Interviewer: A tryptophan stands out at one end of a largely hydrophobic helix in our target, a bacterial PglD N-terminal domain-containing protein.

The target sequence is: MKEMWPCLVLQVIKPIKSFYMKDLIIIGAGSVGSHIAHNLDEYLTGYRLLGFLDDDPDKIDLNLFGYPVIGNIDTFFSKDFKNVEVIIGIAFPNTKKKIIEKLTSKKAFISPSLVSKNAWLSKRVAVGNGAIIYPGVSINFGTHIDEFVVINMNCAIGHDCHIGKYTSLAPGVNLAGHTYIGNSVDMGIGSATIQNIKISSNSVVGGNSIVIHNVDEPTTVVGVPAKK

The starting minibinder, 82 residues long, is: GRRRGDDDEDDEAELRRYQRELVSLVDMAMQSDELRSVRANLRKHGFKSAADVDRRWDEAVRKGPEAVAALVEKVADALLGR

Structure prediction before any mutation:
């Protein structure tokens, strides 16, 4: 009895879990998609990952962490993916936005928000559908994370911030309180803001740059302090 | 995975079979001296008896699939010593 107990339990539990599993695909077989596939249990329970879709023809039929690259992104519109939820495993804001707009124009889809079990989120933090929040991230109270934002490892986000759709924060980004980041912003590795900064949509902040003045129009800023 | 939609009566029958099998495992752990460490884990996770798990299953079904999945995960963790 005792030696066989784990096997008996799994024989009962596995069919029940399979009965309630949701099917999942990842669009994008790059670093973000691979991170999610390799670490799925960090983000989700009750999902079965079917594989990847990627438009790079050289990736078709590759196997990543035991998951196939099933086809190109248009494969999502086949009837075989009728009840499948989607992760957009792409950090680059412009690429991600174009793909999401294409998908949404043809078919409604569900994209769960992915919050690492090793992230710390304060109360009254809102996280949009399709957002990905990596391990080691800390987000203070009152902050809103919009849809399809990617916040990479060890970012620290102050209270009452706003991070707009499709924006990507590379590892180690630090936003002080009351920072407003627009849509499709690329915050480079280790960059930071002081309090009360607004950064316009479609801007780029260079790695290790410190933003101390608003970025009032779409542009690239770099340095300490960050400048055009 | 399994197709959903047109056959709710088969799904209900399947759910009742799963319920009986899960409750049977819990009952076995509650009754067997060989499994007293598992029984202790069940109680540590807040499960009093097989009848308690049976009632919680019915409650979870009324709430929806996510509630059933959460219950199953918690019971499985207790049964496996996690």
């Amino acid at each position: 009895m005792k030696e066989m107990w784990p096997c008996l339990v799994l024989q009962v539990i596995k069919p029940i879990k399979s009965f309630y599993m949701k099917d999942l695909i990842i669009i994008g077989a790059g670093s973000v998609g691979s991170h999610i596939a390799h670490n799925l249990d960090e983000y989700l329970t009750g999902y079965r990952l079917l594989g990847f879709l990627d438009d790079d023809p050289d990736k078709i039929d590759l196997n990543l962490f035991g998951y196939p690259v099933i086809g190109n992104i248009d494969t999502f519109f086949s009837k075989d993916f009728k009840n499948v939820e989607v992760i957009i495993g792409i950090a680059f804001p412009n690429t991600k936005k174009k793909i999401i707009e294409k998908l949404t124009s043809k078919k409604a889809f569900i994209s769960p928000s992915l919050v690492s079990k090793n992230a710390w989120l304060s109360k009254r933090v809102a996280v949009g559908n399709g957002a990905i929040i990596y391990p080691g991230v800390s987000i203070n109270f009152g902050t809103h994370i919009d849809e399809f934002v990617v916040i990479n490892m060890n970012c620290a986000i102050g209270h009452d911030c706003h991070i707009g759709k499709y924006t990507s924060l590379a590892p180690g980004v630090n936003l002080a309180g009351h920072t407003y980041i627009g849509n499709s912003v690329d915050m480079g590795i280790g960059s930071a803001t002081i309090q009360n900064i607004k950064i316009s949509s479609n801007s780029v902040v260079g790695g290790n740059s410190i933003v101390i003045h608003n970025v009032d129009e779409p542009t690239t800023v770099v340095g300490v302090p960050a400048k055009k | 995975g399994r197709r959903r939609g047109d056959d709710d009566e088969d799904d209900e029958a399947e759910l009742r079979r799963y319920q009986r099998e899960l409750v049977s495992l819990v009952d076995m752990a509650m009754q067997s001296d060989e499994l007293r460490s598992v029984r202790a884990n069940l109680r540590k996770h807040g499960f009093k008896s097989a009848a308690d798990v049976d009632r919680r299953w019915d409650e979870a079904v009324r709430k929806g699939p996510e509630a059933v999945a959460a219950l199953v995960e918690k019971v499985a963790d207790a049964l496996l010593g996690r």

How do they meet?

Designer: Binder Leu25, Met28, Ala29, Leu35 and Val38 surround that tryptophan, target Trp5. The binder's first and fourth helices then follow the target helix to its Phe19 and Tyr20. All structures and binding outcomes here are computed predictions, not measurements.

Interviewer: Could changing binder Tyr18 to Leu, Pro65 to Tyr, Val68 to Tyr and Leu80 to Met tighten its hold?

Designer: No, the predicted hold is far looser. Originally, binder Tyr18 covers target Pro15, Ile16 and Phe19, binder Pro65 and Val68 meet target Tyr20, and binder Leu80 touches target Pro6 and Val9. The variant cannot be placed reliably, so its contacts are unknown. The start remains our working design.

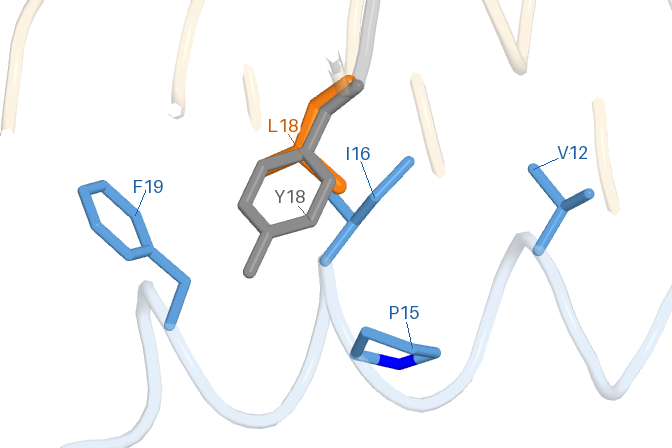
Binder Tyr18 to Leu, overlaid on the earlier pose, with the old side chain gray, the new one orange and target Pro15, Ile16 and Phe19 blue. In every panel, a dashed line is a polar contact in that particular model; only those that persist from model to model count as bonds in the text.

Interviewer: I only want variants that improve binding. Does Leu15 to Glu, with Val61 to Ala, Ala69 to Trp and Glu73 to Asp, qualify?

Designer: It qualifies; predicted binding goes up. On the binder's fourth helix, Ala69 has no lasting contact, whereas Trp69 reaches target Lys17, Tyr20, Met21 and Gly46. Binder Asp73 keeps the salt bridge to target Lys17, Glu15 still meets target Phe19 and Tyr20, and position 61 stays off the interface. The broad ring plausibly buries more surface, though no edit is isolated. All four carry forward.

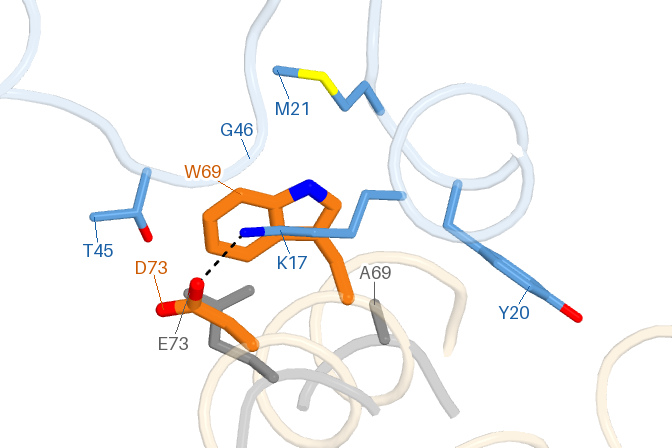
Binder Ala69 to Trp and Glu73 to Asp, beside target Lys17, Tyr20 and Met21.

Interviewer: What follows from Glu21 to Gln with Leu25 to Phe?

Designer: Decline, in the prediction. On the binder's first helix, Phe25 touches target Trp5, Leu8, Val9 and Val12 just as leucine does, while Gln21 loses a marginal contact with target Val12. Binder Met28 also leaves target Met1, so the ring may disturb neighbouring packing.

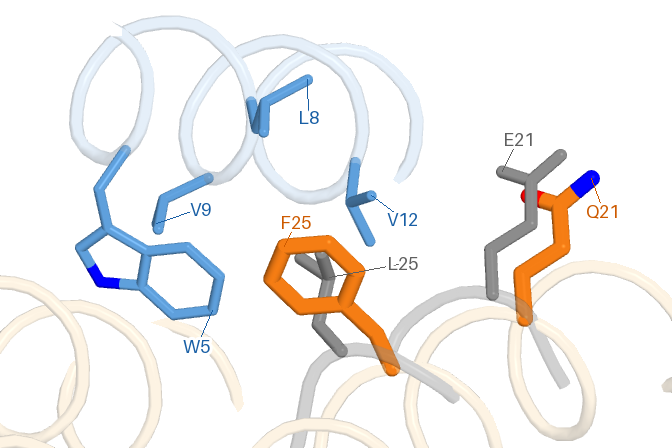
Binder Leu25 to Phe and Glu21 to Gln, near target Trp5, Leu8, Val9 and Val12.

Interviewer: Could Leu22 to Arg and Glu34 to Gln strengthen the grip?

Designer: No, the modelled grip is much weaker, with no dependable pose. Binder Leu22 grazes target Val12, Ile13 and Ile16, and binder Glu34 grazes the target's first residues. A charge beside that hydrophobic patch may be costly.

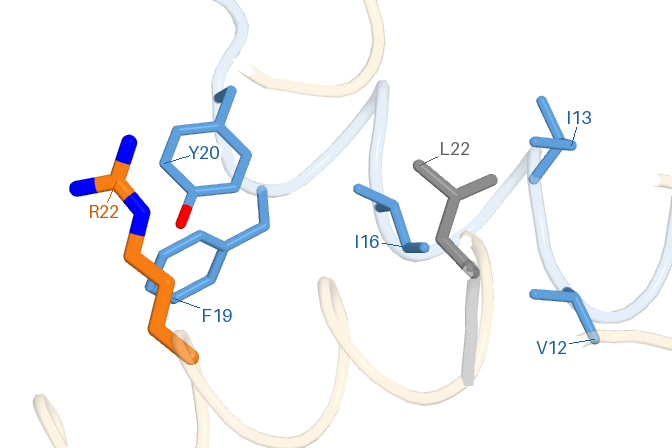
Binder Leu22 to Arg, overlaid on the earlier pose, near target Val12, Ile13 and Ile16.

Interviewer: Does Leu35 to Tyr with Trp69 to Leu earn a place?

Designer: It doesn't; predicted binding is about flat. Binder Leu69 reaches the same target residues as tryptophan, suggesting a smaller hydrophobic group can serve. In the binder's loop, Tyr35 keeps target Trp5 but loses Met1. Neither edit is kept.

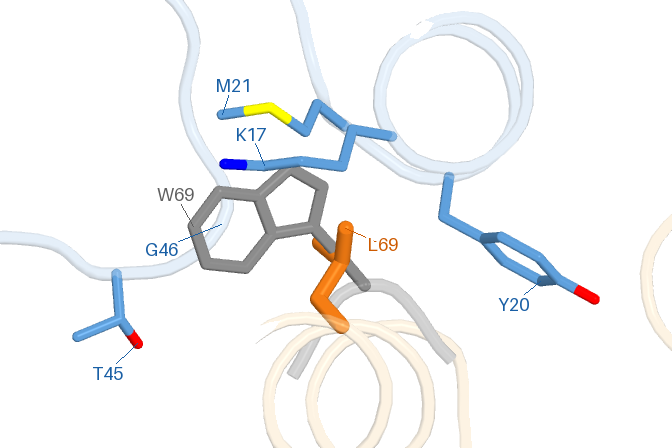
Binder Trp69 to Leu, beside target Lys17, Tyr20, Met21 and Gly46.

Interviewer: A verdict on Leu22 to Lys, Val38 to Leu, Glu66 to Gly and Leu80 to Phe?

Designer: Decline, and a steep one as computed. The edits remove binder Glu66's salt bridge to target Lys22, enlarge side chains facing target Trp5, Pro6 and Val9, and add charge near hydrophobic surface. Without a trustworthy pose, the cause stays open.

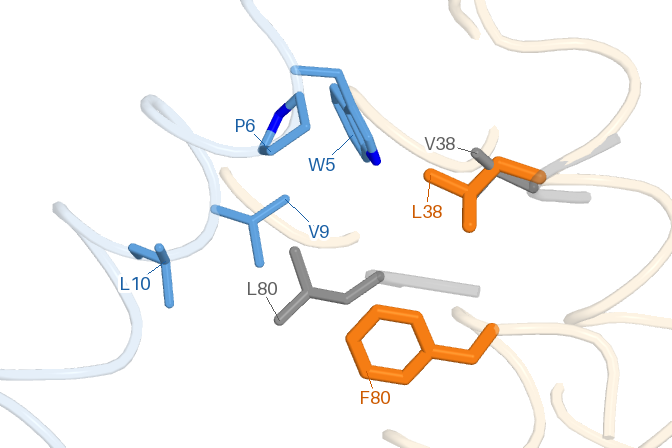
Binder Leu80 to Phe and Val38 to Leu, overlaid on the earlier pose, near target Trp5, Pro6 and Val9.

Interviewer: Could Ala29 to Val and Glu66 to Leu give a tighter hold?

Designer: Yes, a tighter hold is predicted. Binder Val29 offers target Trp5 a larger hydrophobic side chain. Binder Leu66 gives up the salt bridge but still lies against target Lys22, and adds target Gly46 and Tyr47. Extra packing seems to outweigh an ion pair, though either edit could be responsible. Both join the working design.

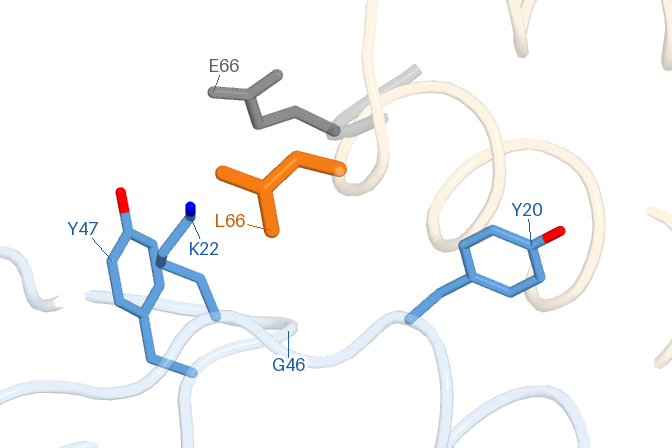
Binder Glu66 to Leu, beside target Lys22, Gly46 and Tyr47.

Interviewer: Does Ser32 to Ala with Val72 to Leu make the cut?

Designer: It doesn't; expected binding drops sharply. Binder Val72 sits against target Ile13 and Ile16, whereas leucine trades Ile13 for target Lys17, perhaps being too long for that spot. Binder Ala32, in the loop, gains only a faint touch on target Met1.

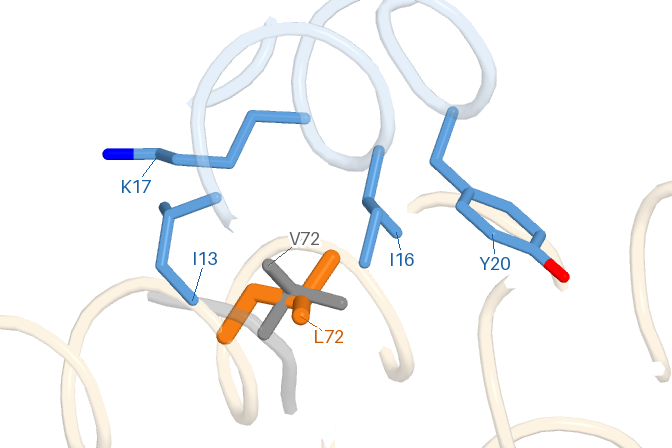
Binder Val72 to Leu, beside target Ile13, Ile16 and Lys17.

Interviewer: Sum up Leu22 to Lys, Glu34 to Arg, Leu35 to Phe and Val72 to Arg.

Designer: A large predicted decline, with no reliable placement. In the working design, binder Glu34 now hydrogen-bonds to the backbone of target Met1 and Lys2, with binder Leu35 covering target Met1 and Trp5. Altering that loop could hurt, as could charges facing target Ile13 and Ile16.

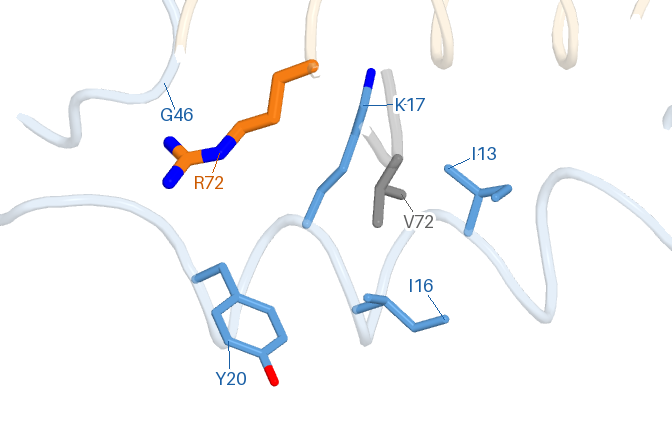
Binder Val72 to Arg, overlaid on the earlier pose, near target Ile13, Ile16 and Lys17.

Interviewer: Might Asp11 to Gly, Leu25 to Gln, Leu35 to Met and Leu66 to Tyr hold the target more firmly?

Designer: No, the computed hold is far looser. Binder Gln25 gains a hydrogen bond to target Leu8's backbone, but puts a polar group among hydrophobic ones. Binder Gly11 nearly loses target Phe19, Met35 loses target Met1, and Tyr66 loses target Gly46 and Tyr47. The bond apparently cannot repay the lost packing.

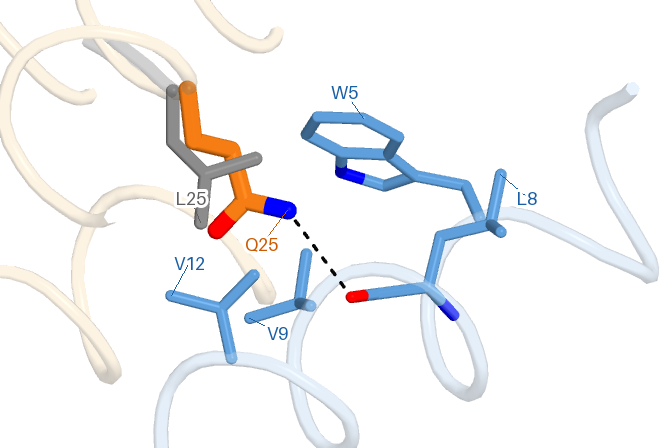
Binder Leu25 to Gln, beside target Trp5, Leu8, Val9 and Val12.

Interviewer: Do Pro65 to Thr, Val68 to Phe, Val72 to Ala and Leu80 to Ala together qualify?

Designer: They don't; predicted binding falls a long way. These fourth-helix binder positions line the target from Pro6 to Tyr20. The alanines may leave gaps and phenylalanine may crowd target Tyr20, but the pose is too uncertain to tell.

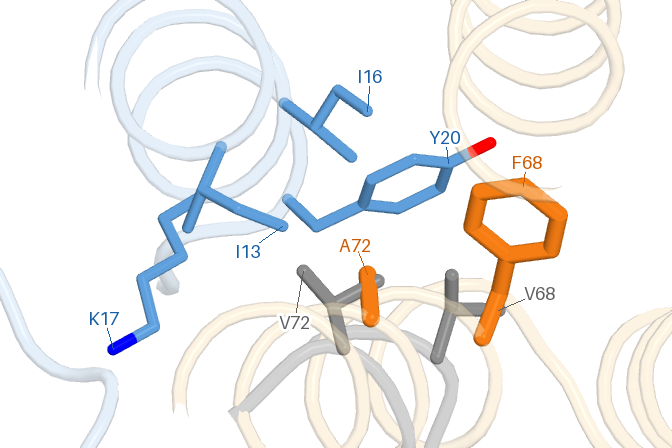
Binder Val72 to Ala and Val68 to Phe, overlaid on the earlier pose, near target Ile13, Ile16 and Tyr20.

Interviewer: Your verdict on Leu22 to Ile with Leu79 to Arg?

Designer: Decline, predicted to be severe, and no settled pose emerges. Binder Leu79 rests on target Val9 and makes a backbone hydrogen bond to target Trp5. Arginine may suit that nonpolar setting poorly, while isoleucine's different branching could upset the binder's own packing.

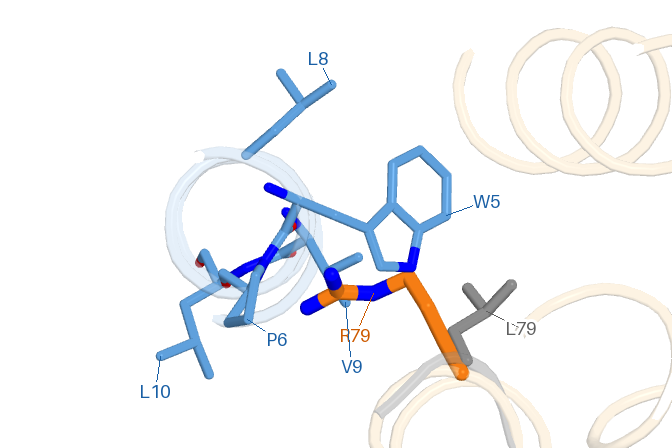
Binder Leu79 to Arg, overlaid on the earlier pose, near target Trp5 and Val9.

Interviewer: Could Leu66 to Thr and Trp69 to Asp tighten the grip?

Designer: No, the modelled grip loosens greatly. Binder Asp69 gains a salt bridge to target Lys17, and binder Glu15 a hydrogen bond to target Tyr20. But the tryptophan's broad coverage vanishes, and binder Thr66 hardly reaches target Lys22. This patch appears to reward burial over polar pairing.

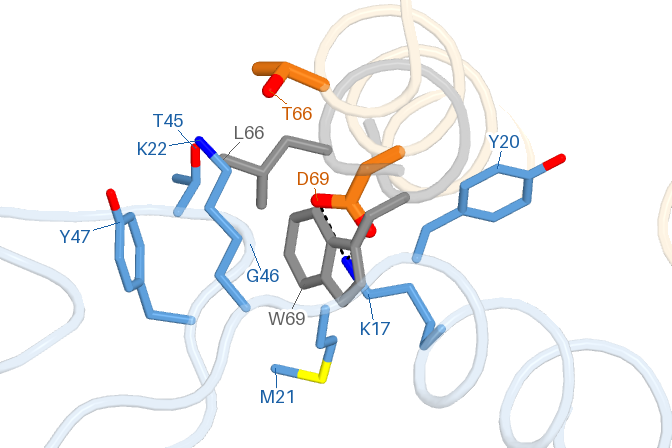
Binder Trp69 to Asp and Leu66 to Thr, near target Lys17, Tyr20, Lys22 and Gly46.

Interviewer: Is Glu34 to Tyr with Asp73 to Ser worth keeping?

Designer: It isn't; expected binding is far lower. Both binder acids have polar partners, Glu34 the backbone at the target's start and Asp73 target Lys17. Losing them may explain the result, though there is no credible pose to check.

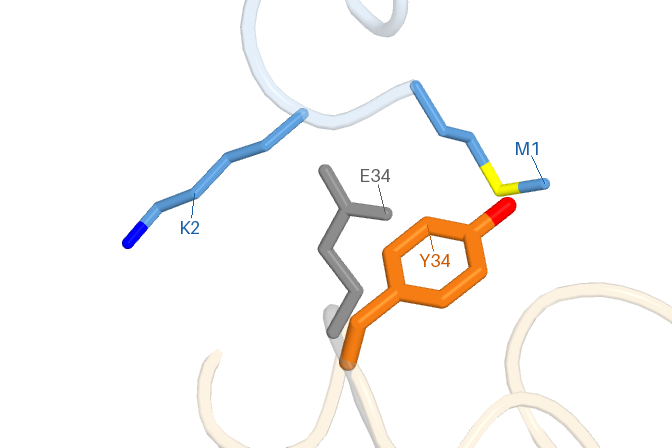
Binder Glu34 to Tyr, overlaid on the earlier pose, near target Met1 and Lys2.

Interviewer: In brief, what about Glu15 to Met, Val29 to Ile, Leu66 to Phe and Asp73 to His?

Designer: A steep predicted decline. The first three keep their target partners, while binder His73 replaces the salt bridge to target Lys17 with a hydrogen bond. Some contacts with target Met1, Leu8 and Phe19 lapse elsewhere. These changes only partly explain so large a drop.

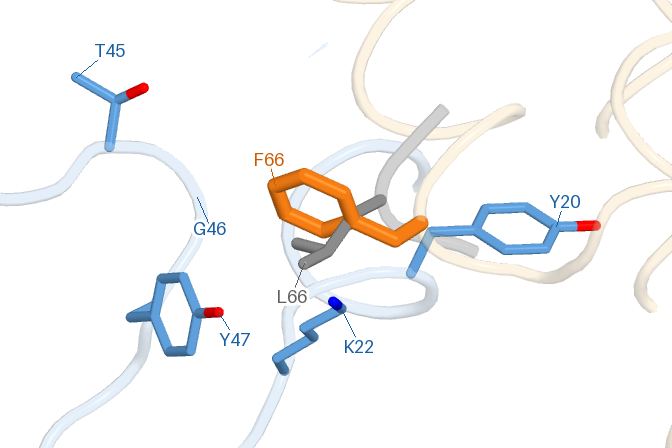
Binder Leu66 to Phe, beside target Lys22, Gly46 and Tyr47.

Interviewer: Which design comes out best overall?

Designer: The one combining Leu15 to Glu, Ala29 to Val, Val61 to Ala, Glu66 to Leu, Ala69 to Trp and Glu73 to Asp. Its predicted binding is far better than the start's, with a confidently modelled interface.

Its sequence is: GRRRGDDDEDDEAEERRYQRELVSLVDMVMQSDELRSVRANLRKHGFKSAADVDRRWDEAARKGPLAVWALVDKVADALLGR

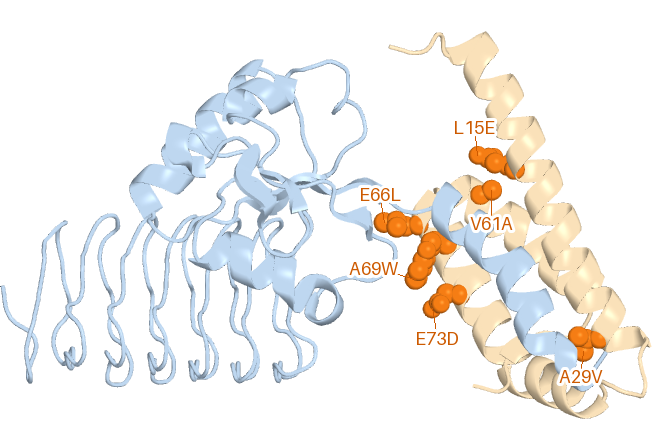
The whole final complex, with the target pale blue, the binder pale orange and side chains changed from the start as orange spheres.

Interviewer: So what does this target want from a binder?

Designer: The predictions favor closely fitted hydrophobic cover along its helix. That means binder Leu25, Met28, Val29, Leu35 and Val38 around target Trp5, binder Leu79 and Leu80 on target Val9, and compact binder Val72 against target Ile13 and Ile16. Further along, binder Tyr18 covers target Phe19, and binder Trp57 and Val68 meet target Tyr20. Leucine at binder position 66 and tryptophan, or possibly leucine, at 69 extend that cover to target Gly46. Acidic binder Glu34 and Asp73 supply polar contacts at the edges.

Because edits come in groups, the warnings are inferences. The predictions discourage positive charge at binder positions 22, 72 and 79, resizing Val72, aromatic rings at 66 or 68, and trading broad packing for a lone hydrogen bond or salt bridge.